The surface of eukaryotic RNA polymerase subunit Rpb6 covered by this antibody Fv has two parts: one face of a helix, and a neighbouring pair of strands joined by a loop. It offers exposed backbone, aromatic rings and arginines set among aliphatic side chains.

Rpb6 sequence: MTKYEKARILGTRALQISMNAPVLVDLEGETDPLQIAIKELREKKIPLVVRRFMPDGWYEDWTCEELLQ

Starting Fv: VH: QVQLQQSGPRLVRPSQTLSLTCAISGDSVSSSDAFWSWIRQSPSRGLEWLGRTYYGGSWYNDYAVSVKSRITVNPDTSRNQFTLQLNSVTPEDTALYYCARFDYIVILEPGFYKDYWGQGTLVTVSS VL: QSALTQPASVSGSPGQSITISCTGTSSDARAWDQVNWYQQHPDKAPKVLLYEVSFRPSGVSSRFSGSKSGNTASLTISGLQAEDQADYHCSSRAEKGYWVFGGGTKLTVL

Computed backbone of the complex, before any changes:
Amino acid sequence: MTKYEKARILGTRALQISMNAPVLVDLEGETDPLQIAIKELREKKIPLVVRRFMPDGWYEDWTCEELLQ
Amino acid sequence: QVQLQQSGPRLVRPSQTLSLTCAISGDSVSSSDAFWSWIRQSPSRGLEWLGRTYYGGSWYNDYAVSVKSRITVNPDTSRNQFTLQLNSVTPEDTALYYCARFDYIVILEPGFYKDYWGQGTLVTVSS
Amino acid sequence: QSALTQPASVSGSPGQSITISCTGTSSDARAWDQVNWYQQHPDKAPKVLLYEVSFRPSGVSSRFSGSKSGNTASLTISGLQAEDQADYHCSSRAEKGYWVFGGGTKLTVL
């Protein structure tokens, strides 16, 4: 996972959480959407698919869990 | 907020090189999440994608087949801009030229894609 | 000539639904997973309306929807409004390394 992919994933998920999307981890008192998204990423719970541009001019679709490997 | 500001000549003579510049604010030309692109528009040909530059571990370029022999798109990291050079122009190259930023990394969810376009530069190729 | 074929014009009355087609010749199915639609008002740059066939950017009305079948992508505008009067362009992946646009469709709201 590149730093740019990570930033886009966290920004997107934090925005979803701020718009009342269901949180997929135990909050443990955390209320900040970005911190919640960071916890979700760490626990491999973020339900997003990333379309990654490939040098051959086509694409690959990756789940966040797949990008963390 | 990303903004793109174009500059360059509006009149170019046949056989010369058309050169345009797109200055970037609110982002970096070396960002690995963007395609830095040139598109032109004319009444006879509509919108026509010309080419792009982007950084993905190294610098890459992709060019439309129709102009591939004459086009160069270059990043300029020191000035945070990218340029279009189109060699050996003819009156058929007369068009409204746009620079644009498109997302390289796409999240497959609503609401998470934006494009940014320059203001457009009308370039006339004539004697 | 454009590699993607769109009708030159379409029209509809306020409140109706219209569909704009975008047809190409690429046999690679992946070209039709990467279709974007752009709206362009007079004297303005184009702006993305739909990306990757059917996804809407923030601020784009749910009246705009996209689909694909075979070598054809479709933009549907429901509940037509006067401000929908504009040019509409599709784009898709061509062969490795570049994009193509359709010829554009002028929508008139009657």

Binder residues are marked HC (heavy chain) or LC (light chain) and numbered sequentially along each chain, rather than by an antibody convention. Every structure and every effect on binding described here is computed, not measured. Each trial modifies the template, meaning the best design so far.

## Trial 1: HC 33, LC 93

HC Asp33→Glu + LC Arg93→Leu is predicted to improve binding over the starting Fv. Where the aspartate only grazes target Arg8, the longer glutamate forms a salt bridge with it and lies against target Tyr4. The leucine gives up a hydrogen bond to the target Gly57 backbone but keeps the packing on Gly57 and Trp58. Either mutation could supply the gain, and both enter the template.

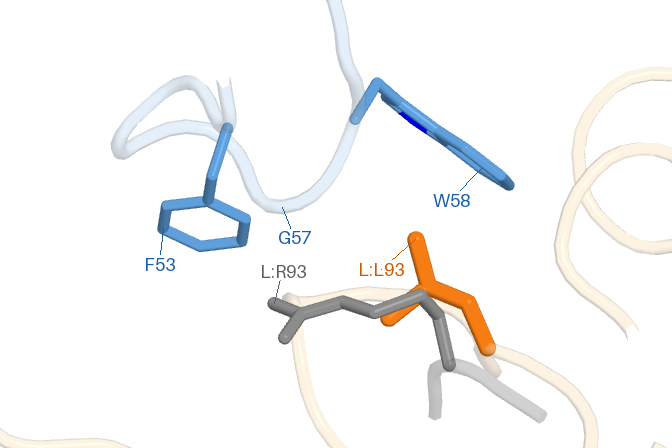
LC Arg93→Leu, with the old side chain in gray, the new in orange, and target Phe53, Gly57 and Trp58 in blue. Each close-up shows one of several predicted models, with close polar atoms joined by dashes; the text follows the consensus of the predictions, so the two can differ.

## Trial 2: HC 33 and 106

HC Glu33→Asp + HC Val106→Gln is predicted to impair binding severely. In the template, the glutamate engages target Tyr4 and Arg8, while the valine pairs backbone to backbone with target Arg51. The variant has no reliable placement on Rpb6, so its contacts cannot explain the loss.

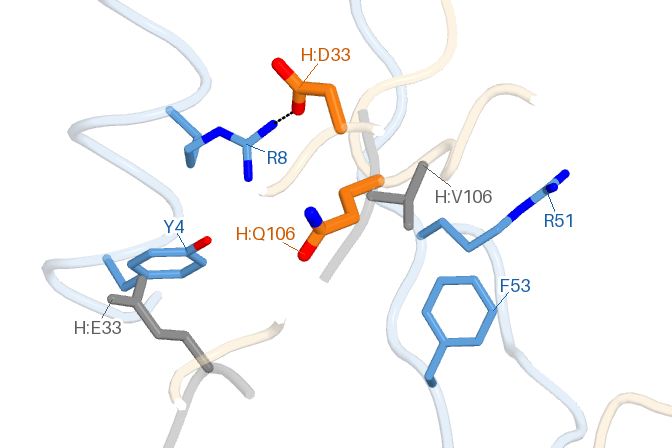
HC Val106→Gln + HC Glu33→Asp, with target Tyr4, Arg8, Arg51 and Phe53.

## Trial 3: HC 106 and 112

Combining HC Val106→Gln + HC Phe112→Asn is also predicted to impair binding greatly. The template's phenylalanine rests on the target helix at Arg8, Gly11 and Thr12, and a small amide would probably cover that patch poorly. However, the variant's pose is uncertain, and neither mutation is isolated.

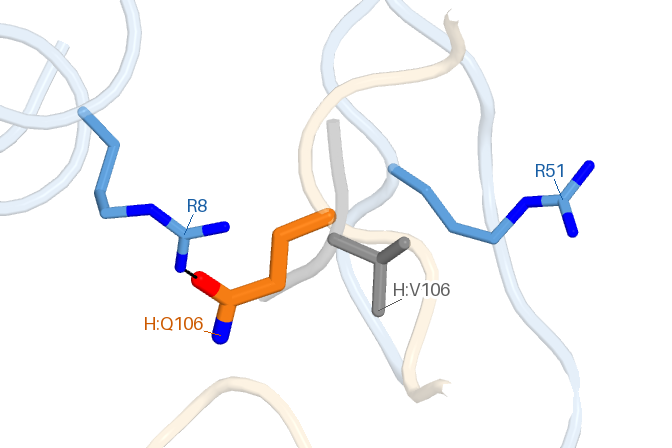
HC Val106→Gln beside target Arg8 and Arg51.

## Trial 4: HC 109, LC 34

With HC Glu109→Ala + LC Gln34→Val, binding is predicted to improve. The alanine loses the glutamate's hydrogen bond to target Gln16 and only brushes Leu48. The valine meets target Arg51, Phe53 and Tyr59, where glutamine meets only Tyr59, suggesting that a compact hydrophobic group suits this spot.

Elsewhere, HC Tyr104 gains a backbone hydrogen bond with target Phe53, HC Asp103 bonds to target Tyr4, and HC Tyr54 reaches target Pro55, although LC Asp33 stops packing against target Tyr59. This variant becomes the template.

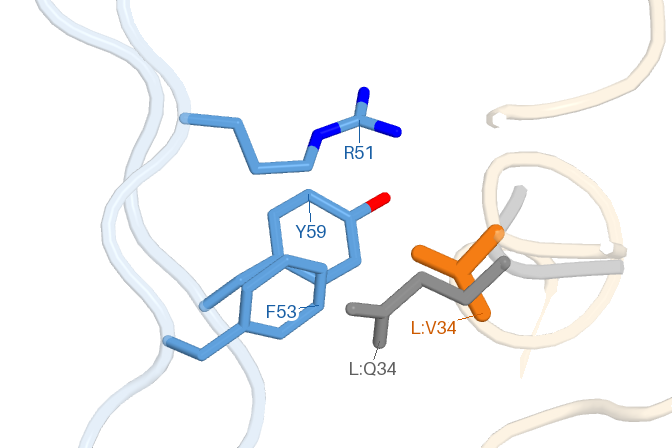
LC Gln34→Val among target Arg51, Phe53 and Tyr59.

## Trial 5: HC 106, LC 28

HC Val106→Ser + LC Asp28→Leu is predicted to impair binding sharply. The valine's backbone bond to target Arg51 and its packing on Phe53 disappear, as does the aspartate's contact with target Trp58. Neither replacement finds a lasting partner. Other LC contacts with target Tyr59 and Phe53 go too, which suggests a wider loosening along the strands.

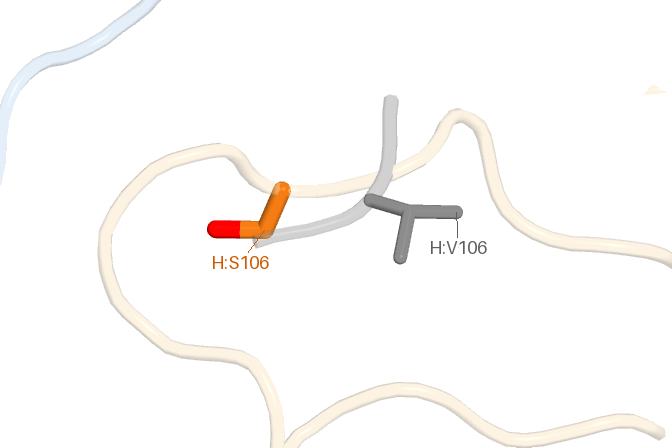
HC Val106→Ser, with the old binder laid onto the new pose and no target residue near enough to draw.

## Trial 6: HC 108, LC 33

The pair HC Leu108→Asp + LC Asp33→Lys is predicted to impair binding heavily. HC Asp108 keeps the backbone pairing with target Val49 but loses the leucine's packing against Arg51. LC Lys33 touches target Tyr59 without the former hydrogen bond. A charge beside hydrophobic target Val49 may be costly, as may a lysine near target Arg51.

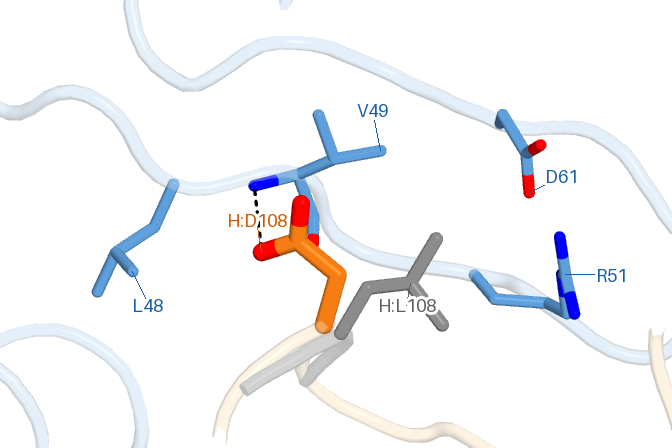
HC Leu108→Asp with target Leu48, Val49, Arg51 and Asp61.

## Trial 7: HC 105, LC 34

For HC Ile105→Gly + LC Val34→Tyr, the prediction is greatly impaired binding. The isoleucine spans the target's helix and strand, touching Tyr4, Glu5, Arg8, Val50 and Arg52. Glycine removes that bridge and adds flexibility, while tyrosine may crowd the valine's site at target Arg51, Phe53 and Tyr59. Without a dependable pose, both explanations remain guesses.

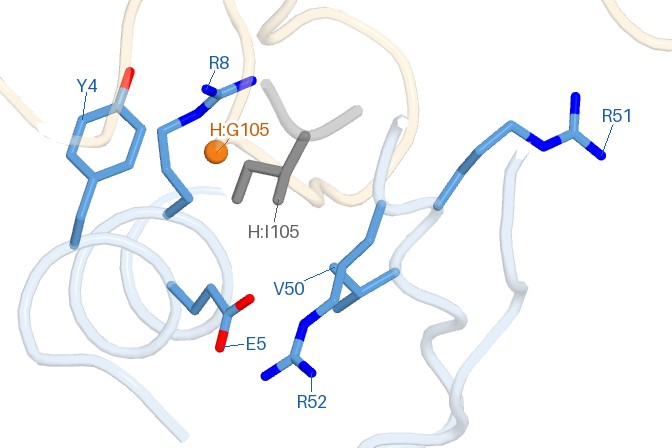
HC Ile105→Gly, laid onto the template's pose, with target Tyr4, Glu5, Arg8, Val50 and Arg52.

## Trial 8: HC 35 and 108

HC Phe35→Asn + HC Leu108→Tyr is predicted to impair binding severely. The asparagine does not maintain the phenylalanine's contact with target Phe53, and LC Arg30 lets go of target Tyr59. The tyrosine keeps the leucine's contacts with target Val49 and Arg51. Lost aromatic packing is a plausible cause, though the tyrosine's bulk may also matter.

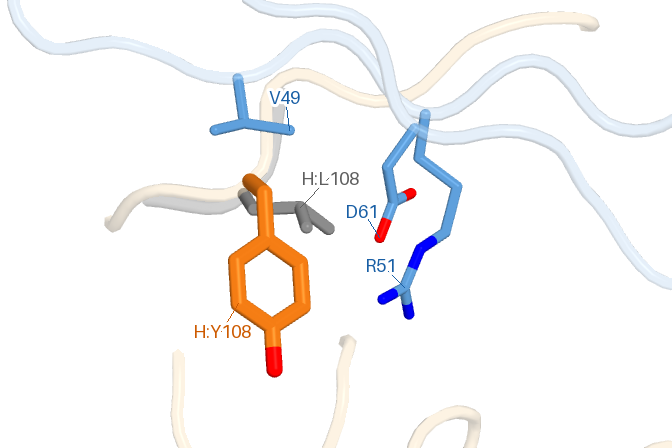
HC Leu108→Tyr beside target Val49, Arg51 and Asp61.

## Trial 9: HC 112, LC 52

Together, HC Phe112→Tyr + LC Glu52→Asp are predicted to impair binding. In the current template, the phenylalanine touches target Leu15 and makes a backbone hydrogen bond to Arg8; the tyrosine merely leans on Arg8. The shorter LC acid retains its salt bridge to target Arg51, so the visible loss lies on the helix, where an added hydroxyl may fit poorly.

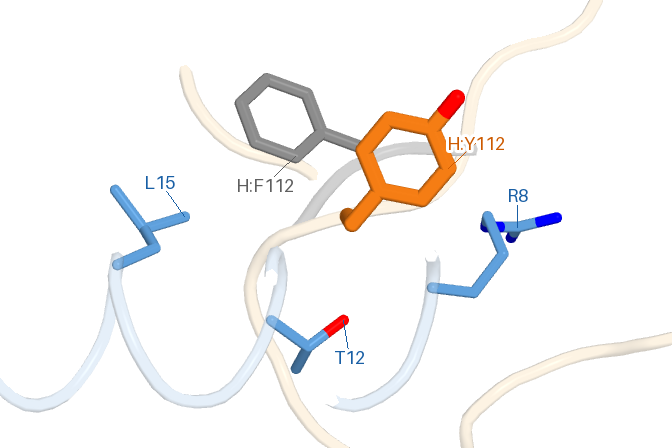
HC Phe112→Tyr with target Arg8, Thr12 and Leu15.

## Trial 10: HC 33 and 112

HC Glu33→Tyr + HC Phe112→Tyr is predicted to impair binding greatly. HC Tyr33 still meets target Tyr4 but removes a negative charge near Arg8. HC Tyr112 loses target Leu15 and scarcely reaches Arg8. Other binder residues shed packing against target Val50, Arg51 and Pro55, hinting that the larger side chains disturb how the Fv sits.

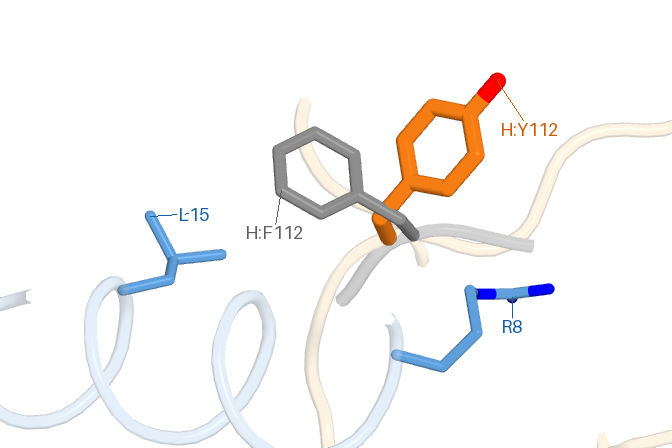
HC Phe112→Tyr near target Arg8 and Leu15.

## Trial 11: HC 54, LC 94

Predicted binding is essentially unchanged by HC Tyr54→Trp + LC Ala94→Ile. The tryptophan keeps target Pro55 and adds Met54, while the isoleucine loses the alanine's marginal contact with target Trp58. HC Glu33 regains its salt bridge to target Arg8, but HC Asp103 and HC Ile105 lose interactions with target Tyr4. These shifts may cancel, and the template stays as it is.

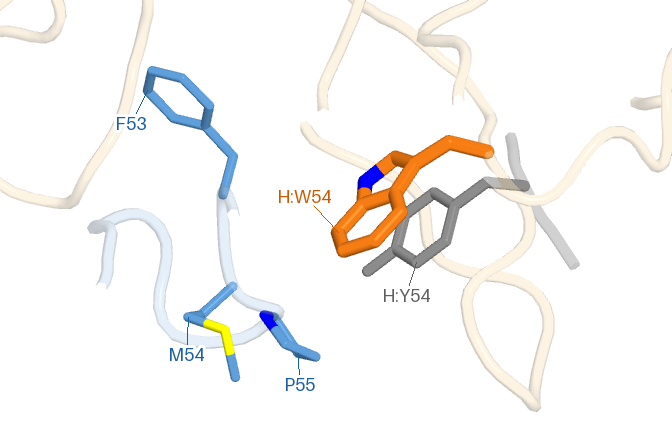
HC Tyr54→Trp with target Phe53, Met54 and Pro55.

## Trial 12: HC 108, LC 96

HC Leu108→Tyr + LC Lys96→Ile is predicted to impair binding sharply. The tyrosine again preserves the contacts with target Val49 and Arg51. The lysine's faint touch on target Gly57 goes, along with the hydrogen bond from LC Asp33 to target Tyr59. These modest changes do not readily explain so large a drop.

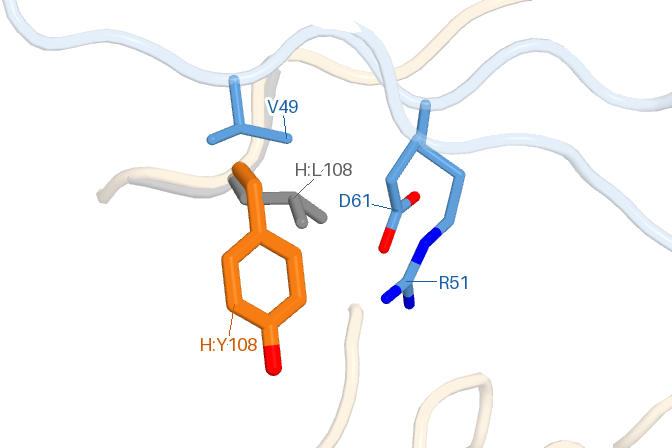
HC Leu108→Tyr with target Val49, Arg51 and Asp61.

## Trial 13: HC 107, LC 99

Introducing HC Ile107→Trp + LC Trp99→Val is predicted to impair binding severely. The isoleucine nestles among target Arg8, Thr12, Leu48 and Val50, while LC Trp99 lies on target Phe53. An indole is probably too large for the isoleucine's niche, but no trustworthy pose emerges to confirm this.

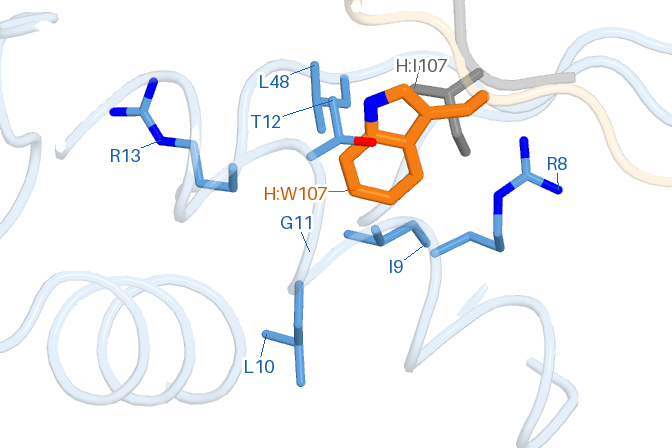
HC Ile107→Trp, laid onto the template's pose, with target Arg8 through Arg13 and Leu48.

## Trial 14: HC 105 and 108

HC Ile105→Val + HC Leu108→Ile is predicted to impair binding. One carbon shorter, the valine keeps target Glu5 but loses Tyr4, Arg8, Val50 and Arg52. HC Ile108 retains the leucine's contacts, so reduced reach at HC 105 seems the likelier cause.

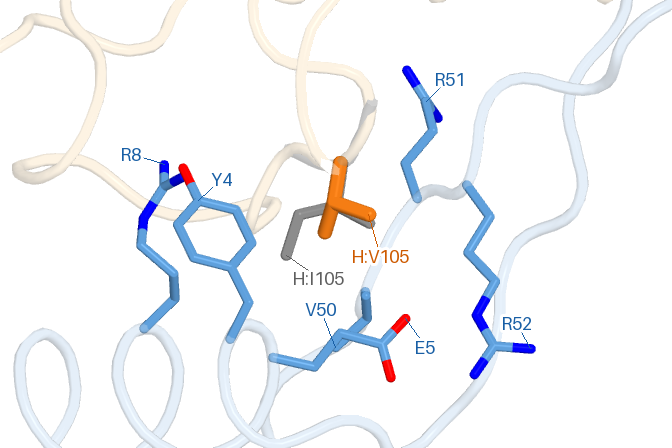
HC Ile105→Val among target Tyr4, Glu5, Arg8, Val50 and Arg52.

## Trial 15: HC 106 and 108

With HC Val106→Tyr + HC Leu108→Ile, binding is predicted to be heavily impaired. Both original residues pair with the target strand, at Arg51 and Val49 respectively. A large ring and a newly β-branched side chain might disrupt that pairing, although the variant cannot be placed with confidence.

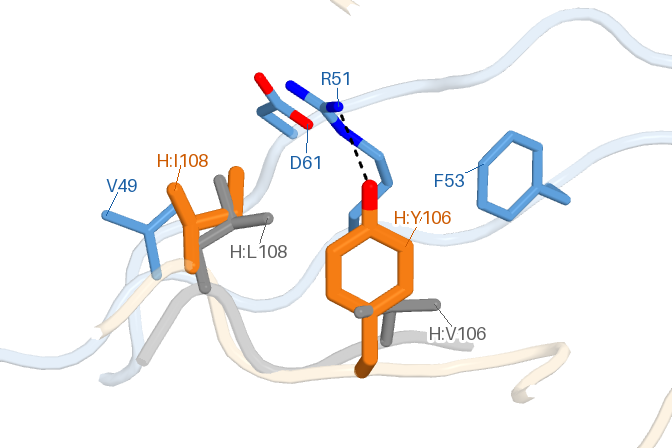
HC Val106→Tyr + HC Leu108→Ile, with target Val49, Arg51, Phe53 and Asp61.

## Trial 16: HC 104 and 106, LC 99

HC Tyr104→Arg + HC Val106→Gln + LC Trp99→Leu is predicted to improve binding. The HC positions keep their backbone bonds to target Phe53 and Arg51, and the glutamine adds a hydrogen bond to target Arg8, which HC Lys114 now also touches. Target Phe53 loses packing from HC 106, LC 99 and LC Val34, and HC Phe35 shifts from it to Pro55.

The same glutamine accompanies large losses in trials 2 and 3, so its value may depend on its surroundings, or the partner mutations may be responsible. All three mutations enter the template.

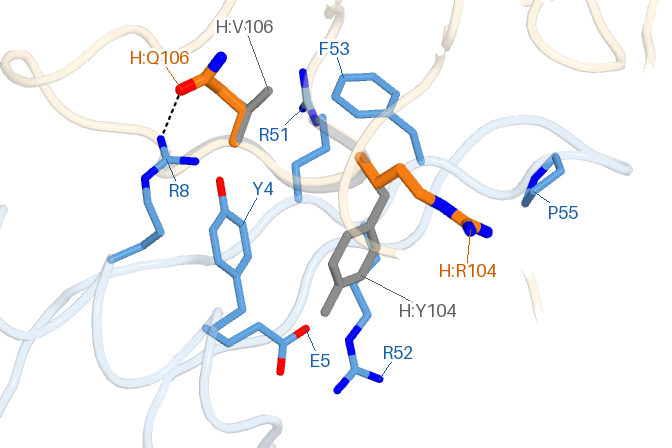
HC Val106→Gln + HC Tyr104→Arg, with target Tyr4, Glu5, Arg8, Arg51, Phe53 and Pro55.

## The resulting design

The trial 16 variant is the best overall, combining the mutations of trials 1, 4 and 16. Its interface is confidently modelled, and it is predicted to bind far better than the start.

Final Fv: VH: QVQLQQSGPRLVRPSQTLSLTCAISGDSVSSSEAFWSWIRQSPSRGLEWLGRTYYGGSWYNDYAVSVKSRITVNPDTSRNQFTLQLNSVTPEDTALYYCARFDRIQILAPGFYKDYWGQGTLVTVSS VL: QSALTQPASVSGSPGQSITISCTGTSSDARAWDVVNWYQQHPDKAPKVLLYEVSFRPSGVSSRFSGSKSGNTASLTISGLQAEDQADYHCSSLAEKGYLVFGGGTKLTVL

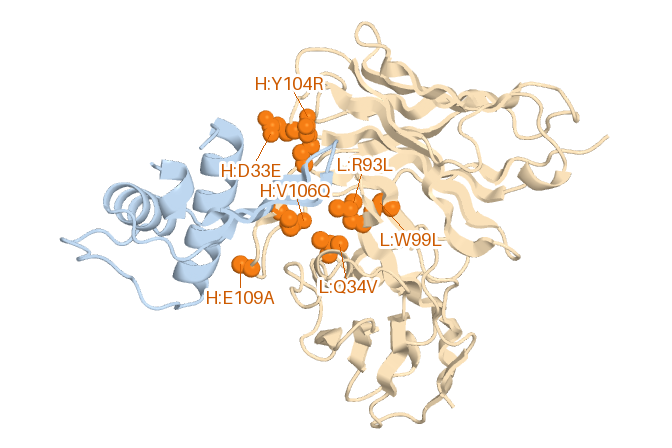
The whole final complex, with Rpb6 in pale blue, the Fv in pale orange and side chains that differ from the start as orange spheres.

## What Rpb6 asks of a binder

The predictions favor a CDR-H3 that runs along the target strand, with the backbones of HC 104, 106 and 108 bonded to target Phe53, Arg51 and Val49. Isoleucines at HC 105 and 107 fill the space between strand and helix, leucine suits HC 108, and phenylalanine at HC 112 covers the helix. HC 106 takes valine or, in the final context, glutamine.

Around this core, the favored designs meet the target's arginines with acids: HC Asp103 for Arg8, with HC Glu33 nearby, and LC Glu52 for Arg51. Aliphatic side chains at LC 34 and 93 lie against the target's aromatic patch, while CDR-L1 covers target Trp58 and Tyr59. HC 54 appears to accept tyrosine or tryptophan.

Because mutations always come in combination, warnings about single positions are inferences. The predictions argue against shortening HC 105, placing large rings at HC 106 to 108, putting serine at HC 106 or aspartate at HC 108, and making HC 35 or 112 more polar.